The target was the acetoin utilization protein AcuA from Bacilli.

Target sequence: MKIVSDPEEVFRHLKYNHFHPDLNRFREAHHQQQTLTQVMETEQAFMALAIVDSQIIGYTIILSPEEEERWIKLDFLKVLGVIEVAPTFRNRSIAKKLLHSIFTQQELEHYIIISLEYCWHWDLKLTNGDPYLYRNMLRKVLESARFVEYKTNDPDIKASEVNFLMARIGKAITSEQVSQFIRLAKYNK

Starting binder sequence: MYDERLDRIERIEDPEERRRAYLDAFSKSPEEAGRILIYMMRDQLLYSEEEAERLINALFAGRTSERAEAIRRILLREARDYFEGKIPRGSI

Predicted structure:
């Protein structure tokens, strides 16, 4: 298994390799691959890919907030959009490896990376229907990459007690930037 | 509980039958509607944003609590983002 996060390698594999067909949690794998490729071509985004036998079996992406999201208000924020691993390859180690690889990109140390996690996206079969166990598994994956939980009044996070906000503070982020982020997360101010 | 009903629907081999079962479950359960909508989108069993909007608005008709309004708004955004080809927020 190979993990890549260098932008040139990521573009090459997106162009010449296919997603595993079970990378389809949100839409058909081919269409998801096209969408991710377009995002990489049109904005400052970062990806890591997991590759087995010339097939992409997992990915994660870090991209800019949407214009309608409160997070756009601070230009040093980026969003961990999604981590997806094909079910037959799914384990906590692949998701951790993707995160560890993407954070070798030194540019990301200039940002706070937020993760907005919602239980309606989770495949609860992995935890026999238990969303709290799934939450704990996902939190550990994020914690391995220096994410820490933060409080928020975001209505999507508050829609379920198992939803959460975590963030990774880049090494170049100042104390004032952290204060701005905490106020934005907690109060939308 | 969650995994019994949705697990049975997920195992239905015929796509049209599975879609009808998901639609029936969706109409009866505001609490489960988010997961059902995601499963239908994953399986390509929702055919347009307009269809999704009709289903969501019908389910929440007359439901005016803060929680019901939050869930309705979330589902409308999920459907919009799906059909517009946007990258979802959140991990799997």
């Amino acid at each position: 298994m190979k993990i890549v996060s260098d932008p040139e390698e990521v573009f090459r594999h997106l162009k010449y390799n296919h997603f595993h067909p079970d990378l389809n949690r949100f839409r058909e794998a081919h269409h998801q691959q096209q969408t991710l490729t377009q995002v990489m071509e049109t904005e400052q985004a970062f990806m890591a890919l997991a590759i087995v036998d010339s097939q992409i079996i997992g990915y994660t992406i870090i991209l800019s907030p949407e214009e309608e999201e409160r997070w756009i208000k601070l230009d040093f924020l980026k969003v961990l959009g999604v981590i997806e691993v094909a079910p037959t390859f799914r384990n906590r180690s692949i998701a951790k490896k993707l995160l560890h690889s993407i954070f070798t990109q030194q540019e990301l140390e200039h940002y706070i990376i937020i993760s907005l996690e919602y239980c309606w996206h989770w495949d609860l079969k992995l935890t026999n229907g238990d969303p709290y166990l799934y939450r704990n598994m996902l939190r550990k994956v994020l914690e391995s990459a220096r994410f820490v939980e933060y409080k928020t009044n975001d209505p999507d996070i508050k829609a379920s007690e198992v939803n959460f906000l975590m963030a990774r503070i880049g090494k170049a982020i100042t104390s004032e930037q952290v204060s701005q982020f905490i106020r934005l997360a907690k109060y939308n101010k | 509980m969650y995994d019994e009903r949705l697990d049975r629907i997920e195992r239905i081999e015929d796509p049209e039958e599975r879609r009808r079962a998901y639609l029936d479950a969706f109409s009866k359960s505001p609490e489960e509607a988010g997961r059902i909508l995601i499963y239908m989108m994953r399986d390509q069993l929702l055919y347009s944003e307009e269809e999704a909007e009709r289903l969501i608005n019908a389910l929440f008709a007359g439901r005016t609590s803060e929680r019901a309004e939050a869930i309705r708004r979330i589902l409308l955004r999920e459907a919009r983002d799906y059909f517009e080809g946007k990258i979802p927020r959140g991990s799997i």

All structures and mutation effects described here were inferred from computational predictions, and none was measured.

## Variant 1: Arg42Leu, Ile87Leu

With Arg42Leu in the binder's third helix and Ile87Leu in its C-terminal tail, predicted affinity fell. Leu42 removed a positive charge near target Arg25 but lost contact with target Asn24. Leu87 still lay against target Thr35, Leu36 and Val39, while exchanging Leu63 for Ile61. Either mutation could have been responsible, and the starting sequence remained the working design.

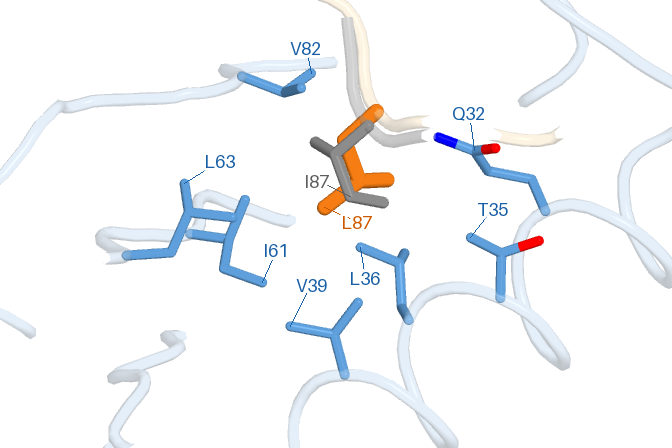
Ile87Leu near target Thr35, Leu36, Val39, Ile61 and Leu63, with the old side chain in gray, the new one in orange and target residues in blue. Dashes in these pictures mark polar contacts in a single prediction; some don't hold up in repeat predictions, and the text doesn't count them.

## Variant 2: Tyr39Arg

Tyr39Arg, in helix 3, left predicted affinity essentially unchanged. The tyrosine had only grazed target Arg25. The arginine sat near the like charge of target Lys125, which also gained a salt bridge to binder Asp7, so the effects may have offset each other. The mutation was not kept.

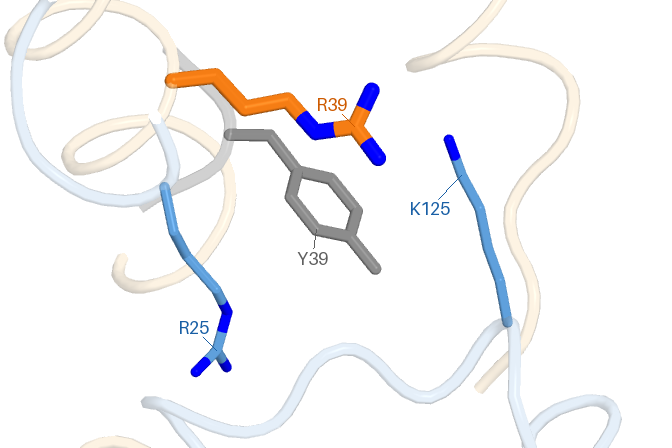
Tyr39Arg with target Arg25 and Lys125.

## Variant 3: Ile74Arg

The Ile74Arg variant outperformed the working design in silico. Isoleucine at this helix 5 position had rested against target Trp120 and Asp156. Arginine kept those contacts, reached target Tyr118 and formed salt bridges with target Glu66, Glu69 and Asp156. Its long aliphatic stem and charged tip probably suited a site where aromatic rings adjoin acidic groups. Although binder Arg77 and Arg89 each gave up a salt bridge, this variant became the working design.

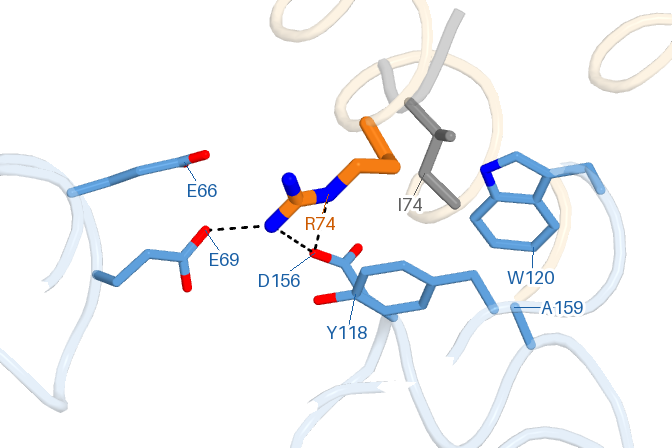
Ile74Arg among target Glu66, Glu69, Tyr118, Trp120 and Asp156.

## Variant 4: Tyr82His

Tyr82His, in helix 5, made no appreciable difference to predicted affinity. Tyrosine had leaned on target Arg27 and made a backbone hydrogen bond with it, whereas histidine only brushed target Phe26 and Arg27. The tyrosine's contacts therefore seemed dispensable here, though the working design retained it.

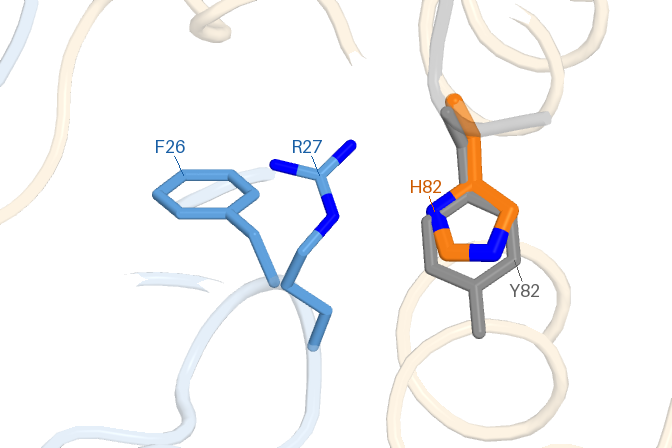
Tyr82His beside target Phe26 and Arg27.

## Variant 5: Tyr82Leu, Gly85Glu, Ile92Val

When Tyr82Leu was combined with the tail mutations Gly85Glu and Ile92Val, predicted affinity fell sharply. Leu82 kept the backbone hydrogen bond to target Arg27 and shifted its side-chain contact to target Phe26. Position 85 stayed marginal to the interface. Val92 gained contact with target Arg25, Phe26, Glu84 and His121, plus backbone hydrogen bonds to target Ile83 and Tyr134.

Elsewhere, binder Arg74 lost its salt bridge to target Glu69. Replacing a flexible glycine may also have strained the tail, but no single cause was isolated. The variant was discarded.

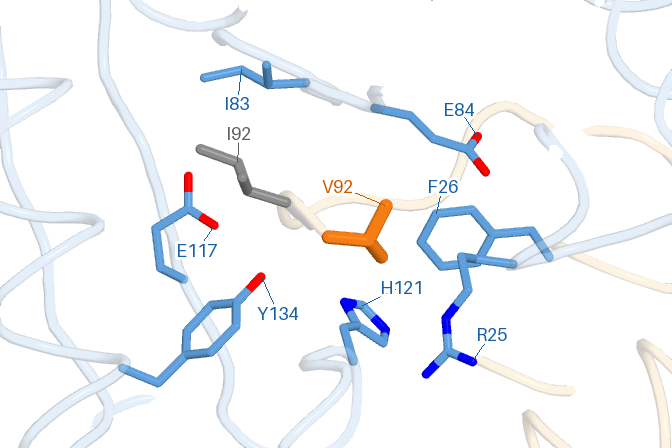
Ile92Val near target Arg25, Phe26, Ile83, Glu84, His121 and Tyr134.

## Variant 6: Arg35Leu, Arg74Ile

Arg35Leu in helix 3, paired with the reversion Arg74Ile, underperformed in silico. Leu35 lost the arginine's hydrogen bond to the backbone of target Cys119 and its contact with target Leu124. Ile74 still met target Trp120 and Asp156 but could form no salt bridges. Undoing the earlier gain at position 74 plausibly contributed, and both arginines were retained.

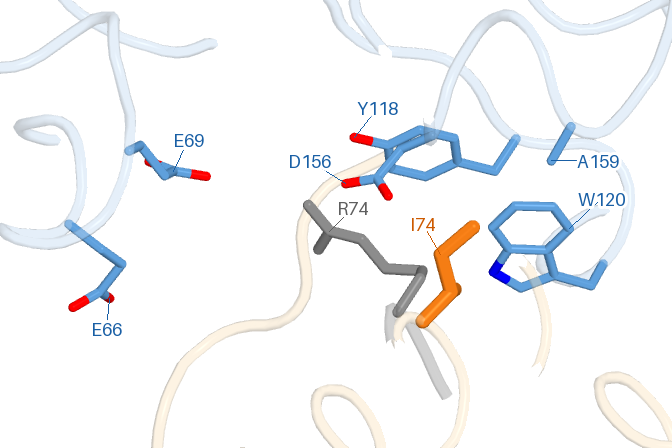
Arg74Ile with target Glu66, Glu69, Tyr118, Trp120 and Asp156.

## Variant 7: Lys86Tyr

Predicted affinity decreased steeply with the tail mutation Lys86Tyr. Both residues made the same backbone hydrogen bond to target Arg27, so local contacts did not explain the drop. Farther away, binder Arg67 and Ile71 lost contact with target Ala159, and binder Arg74 lost its bridge to target Glu69, hinting at a wider shift. Lys86 stayed.

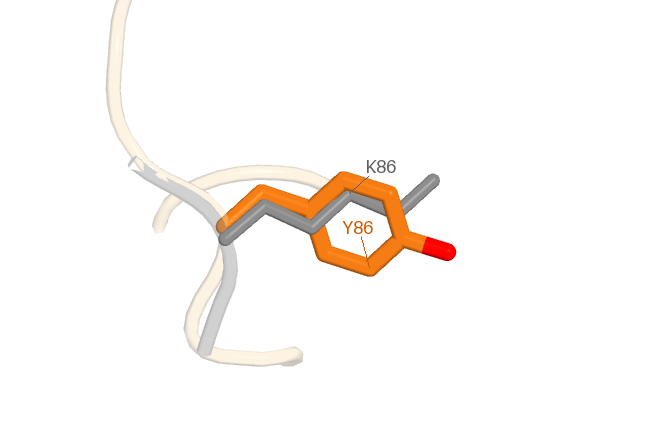
Lys86Tyr, with no target residue close enough to be drawn.

## Variant 8: Asp81Lys

Asp81Lys, a charge reversal in helix 5, lowered predicted affinity. The lysine replaced a like-charge approach to target Glu66 with a salt bridge and made a backbone hydrogen bond to target Arg27. However, binder Asp3 and Arg35 lost contact with target Leu124, as did binder Arg67 with target Ala159. Those distant losses may have outweighed the better local charge match, and the mutation was dropped.

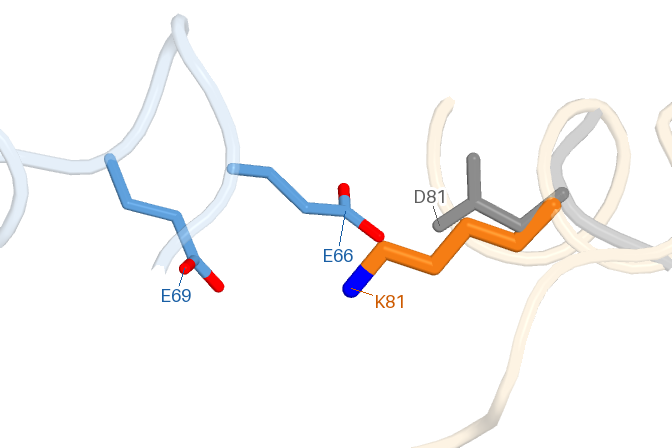
Asp81Lys near target Glu66 and Glu69.

## Variant 9: Asp3Glu, Arg67Gln, Pro88Ile

With Asp3Glu, Arg67Gln and Pro88Ile together, predicted affinity rose. In helix 1, Glu3 kept contact with target Gly129 but not Leu124. In helix 5, Gln67 stayed against target Ala159 without the arginine's hydrogen bond. In the tail, Ile88 took over the proline's contact with target Phe26, a reasonable partner for a hydrophobic side chain.

Binder Arg80 and Arg89 gained salt bridges to target Glu66, while binder Arg77 lost its own. Removing proline may have let the tail settle differently, but the gain could not be assigned to any one mutation. All three entered the working design.

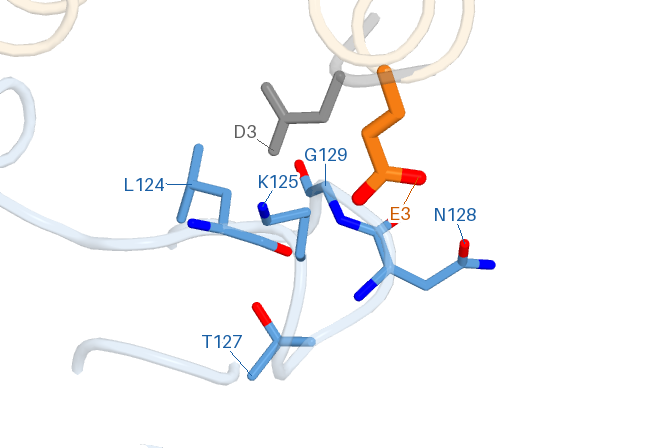
Asp3Glu near target Leu124, Lys125 and Gly129.

## Variant 10: Arg35Ile, Gly90Leu

The combination of Arg35Ile and Gly90Leu performed on a par with the working design in silico. Ile35 traded side-chain hydrogen bonds to the backbone of target Cys119 and Trp122 for a main-chain bond to target Trp120. In the tail, Leu90 preserved backbone pairing with target Gly81 and added contact with target Arg25, Phe26 and His121, though it lost a backbone hydrogen bond to the last of these. Gains and losses may have balanced, and neither mutation was adopted.

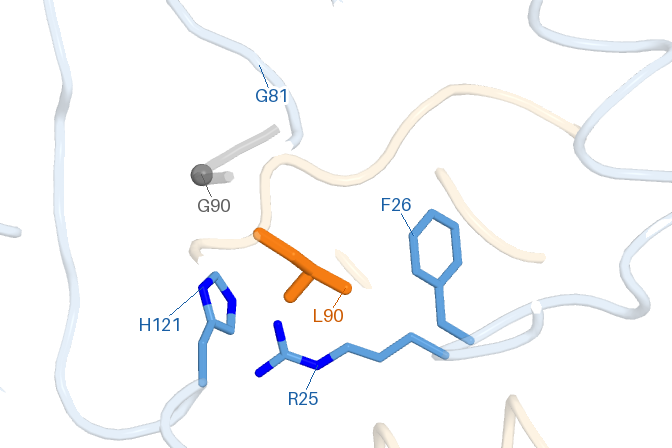
Gly90Leu with target Arg25, Phe26, Gly81 and His121, the old binder overlaid on the new pose.

## Variant 11: Gln44Glu, Tyr82Asp

Gln44Glu and Tyr82Asp together decreased predicted affinity. Glu44, in the loop after helix 3, gained a hydrogen bond to target His31. Asp82 formed a salt bridge with target Arg27 in place of the tyrosine's ring contact and backbone bond, while binder Arg80 lost its bridge to target Glu66. The new polar pairs may not have repaid the cost of shedding water. The working design was unchanged.

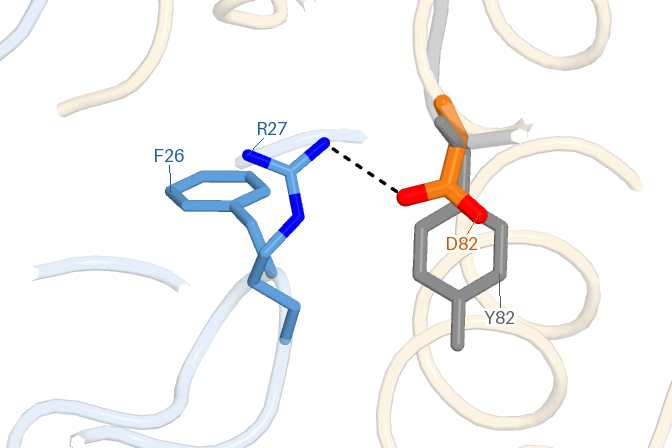
Tyr82Asp next to target Phe26 and Arg27.

## Variant 12: Arg35Val, Arg74Ile, Lys86Arg

A variant carrying Arg35Val, Arg74Ile and Lys86Arg underperformed in silico. Val35 lost the hydrogen bonds to target Cys119 and Trp122. Ile74 kept contact with target Tyr118 and Trp120 but gave up the salt bridges to target Glu69 and Asp156. Arg86 added a bridge to target Glu66, which apparently did not compensate. None of the mutations was carried forward.

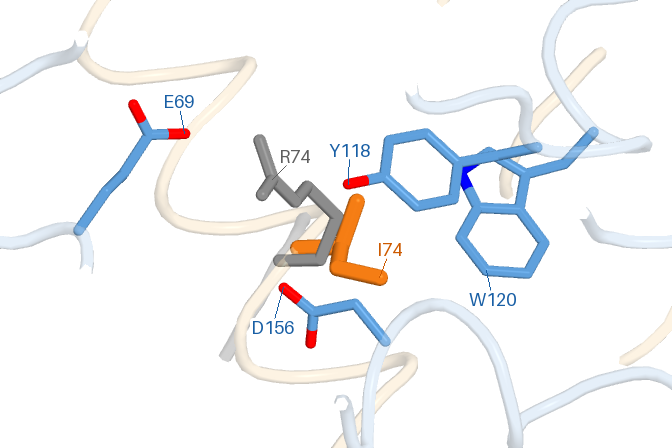
Arg74Ile with target Glu69, Tyr118, Trp120 and Asp156.

## Variant 13: Glu3Arg, Ile71Ser, Ile92Val

Predicted affinity held roughly steady with Glu3Arg, Ile71Ser and Ile92Val. Arg3 only skimmed target Leu124 and Gly129, and Ser71, in helix 5, lost the isoleucine's contact with target Ala159. Val92 again nestled against target Arg25, Phe26, Glu84 and His121, with backbone hydrogen bonds to target Ile83 and Tyr134. This suggested that valine was not by itself the cause of the drop in variant 5. The working design stayed as it was.

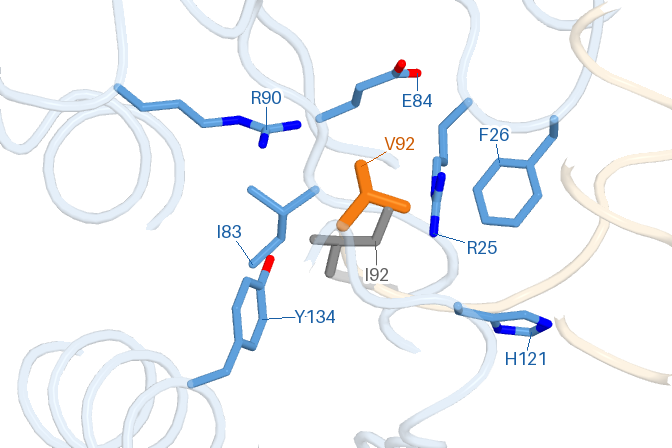
Ile92Val with target Arg25, Phe26, Ile83, Glu84, His121 and Tyr134.

## Variant 14: Arg74Leu, Glu78Lys, Asp81Glu

Three helix 5 mutations, Arg74Leu, Glu78Lys and Asp81Glu, brought a fall in predicted affinity. Leu74 preserved the aromatic contacts but not the salt bridges. Lys78 still hydrogen-bonded to target His121 but no longer to Trp120, and Glu81 lost the backbone bond to target Arg27. The result was consistent with a need for arginine at position 74, though the other mutations may have contributed. The set was rejected.

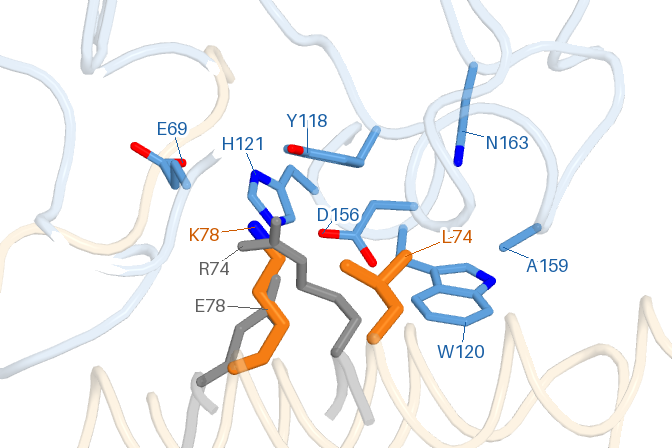
Arg74Leu and Glu78Lys near target Glu69, Tyr118, Trp120, His121 and Asp156.

## Variant 15: Arg42Lys, Gln67Leu, Leu75Tyr

Arg42Lys, Gln67Leu and Leu75Tyr had little net effect on predicted affinity. Lys42 loosened contact with target Asn24, and Leu67 did the same with target Ala159. In helix 5, Tyr75 settled against target Trp120, which the leucine had scarcely reached. That aromatic contact may have offset the losses, but the mutations were not kept.

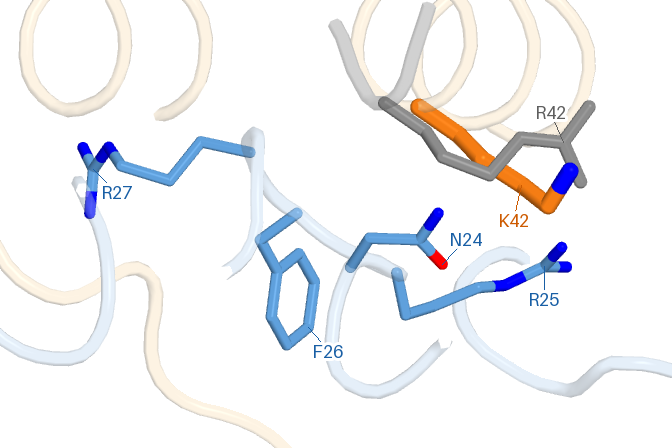
Arg42Lys near target Asn24, Arg25, Phe26 and Arg27.

## Variant 16: Met41Ile, Arg74Met, Lys86Glu

The variant with Met41Ile, Arg74Met and Lys86Glu underperformed by a wide margin in silico. Ile41, in helix 3, gained contact with target Phe26. Met74, long but uncharged, lost the bridges to target Glu69 and Asp156 and the contact with Tyr118. Glu86 reversed a charge while keeping the backbone bond to target Arg27. Positions 74 and 86 had both proved sensitive, so each may have contributed. The variant was set aside.

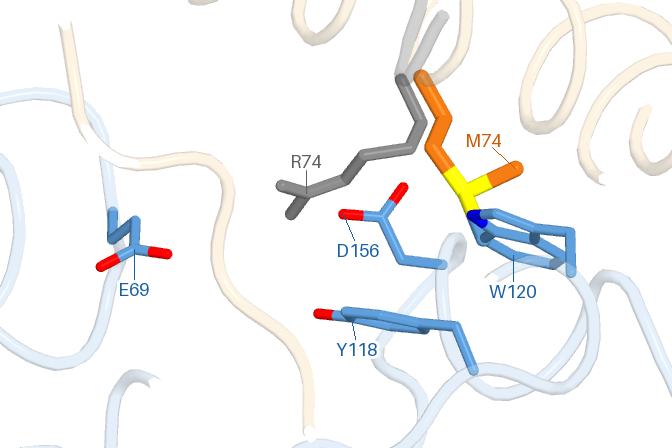
Arg74Met with target Glu69, Tyr118, Trp120 and Asp156.

## Variant 17: Arg74Val

On its own, Arg74Val decreased predicted affinity. Valine still touched target Trp120 and Asp156 but lost Tyr118 and the salt bridges. Binder Arg77 and Arg89 picked up bridges to target Asp156 and Glu69, respectively, without making up the difference. This pointed to the value of having both charge and reach at position 74 itself, and arginine was retained.

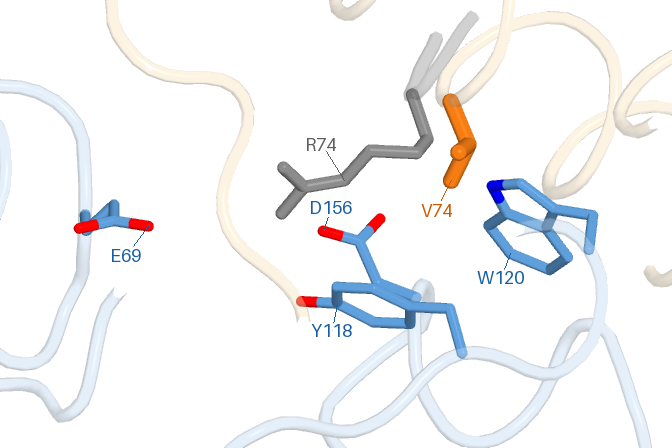
Arg74Val with target Glu69, Tyr118, Trp120 and Asp156.

## Variant 18: Ile71Met, Ile92Ala

Predicted affinity increased with Ile71Met and Ile92Ala. Met71 contacted target Trp120 instead of Ala159, placing a flexible, polarizable side chain against the indole ring. Ile92 had been only loosely engaged, whereas Ala92 lay against target Arg25 and Phe26 and made backbone hydrogen bonds to target Ile83 and Tyr134. A smaller side chain probably let the C-terminus sit closer. Valine had made the same bonds without a net gain, however, and neither mutation was tested alone. Both were carried forward.

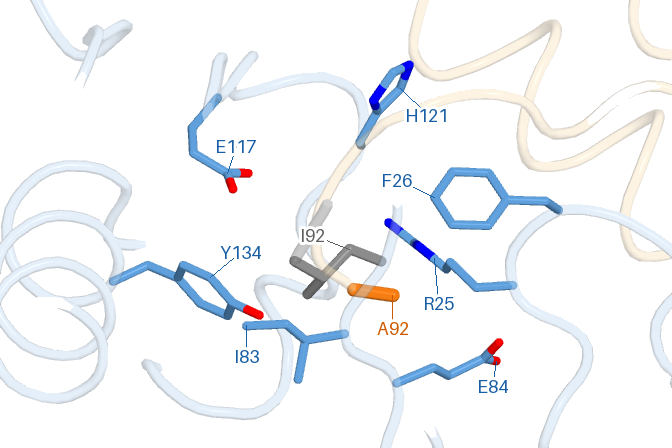
Ile92Ala near target Arg25, Phe26, Ile83 and Tyr134.

## The resulting design

Variant 18 was the best design overall. It far outperformed the starting binder in silico and had a confidently predicted interface. It carried Asp3Glu, Arg67Gln, Ile71Met, Ile74Arg, Pro88Ile and Ile92Ala.

Final binder sequence: MYEERLDRIERIEDPEERRRAYLDAFSKSPEEAGRILIYMMRDQLLYSEEEAERLINALFAGRTSEQAEAMRRRLLREARDYFEGKIIRGSA

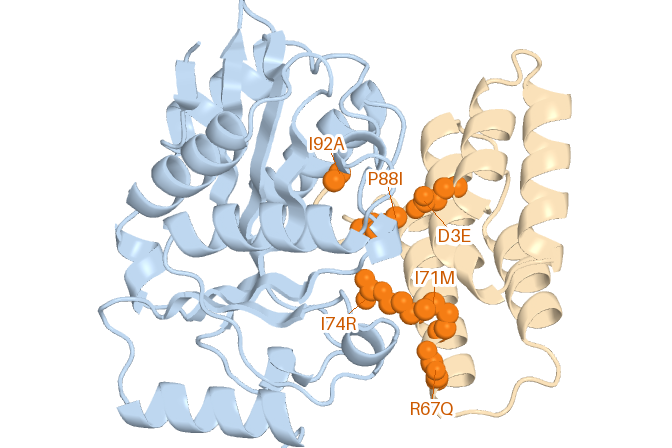
The final complex, with the target in pale blue, the binder in pale orange and side chains that differ from the start as orange spheres.

## What the predictions favored

The clearest preference was for arginine at binder position 74, lying along target Tyr118 and Trp120 and pairing with target Glu69 and Asp156. Every variant with a nonpolar replacement underperformed in silico. Around it, binder Met71 contacted target Trp120, Glu78 hydrogen-bonded to target Trp120 and His121, and Arg77, Arg80 and Arg89 met the target's acidic Glu69, Glu68 and Glu66. From helix 3, binder Arg35 bonded to the target backbone, though a variant with isoleucine there was tolerated.

In the tail, the favored design placed hydrophobic Ile87 against target Leu36 and Val39, and Ile88 against target Phe26. Binder Gly90, Ser91 and Ala92 made backbone hydrogen bonds to target Gly81, Glu117, Ile83 and Tyr134. Residues smaller than isoleucine at position 92 improved the modelled backbone pairing, although alanine, like Met71 and Ile88, was supported only in combination.

The predictions argued against removing Arg74, replacing Lys86 (with tyrosine in particular) and putting lysine at position 81. They also cautioned against judging a mutation by a new salt bridge alone, since several variants gained one while predicted affinity fell.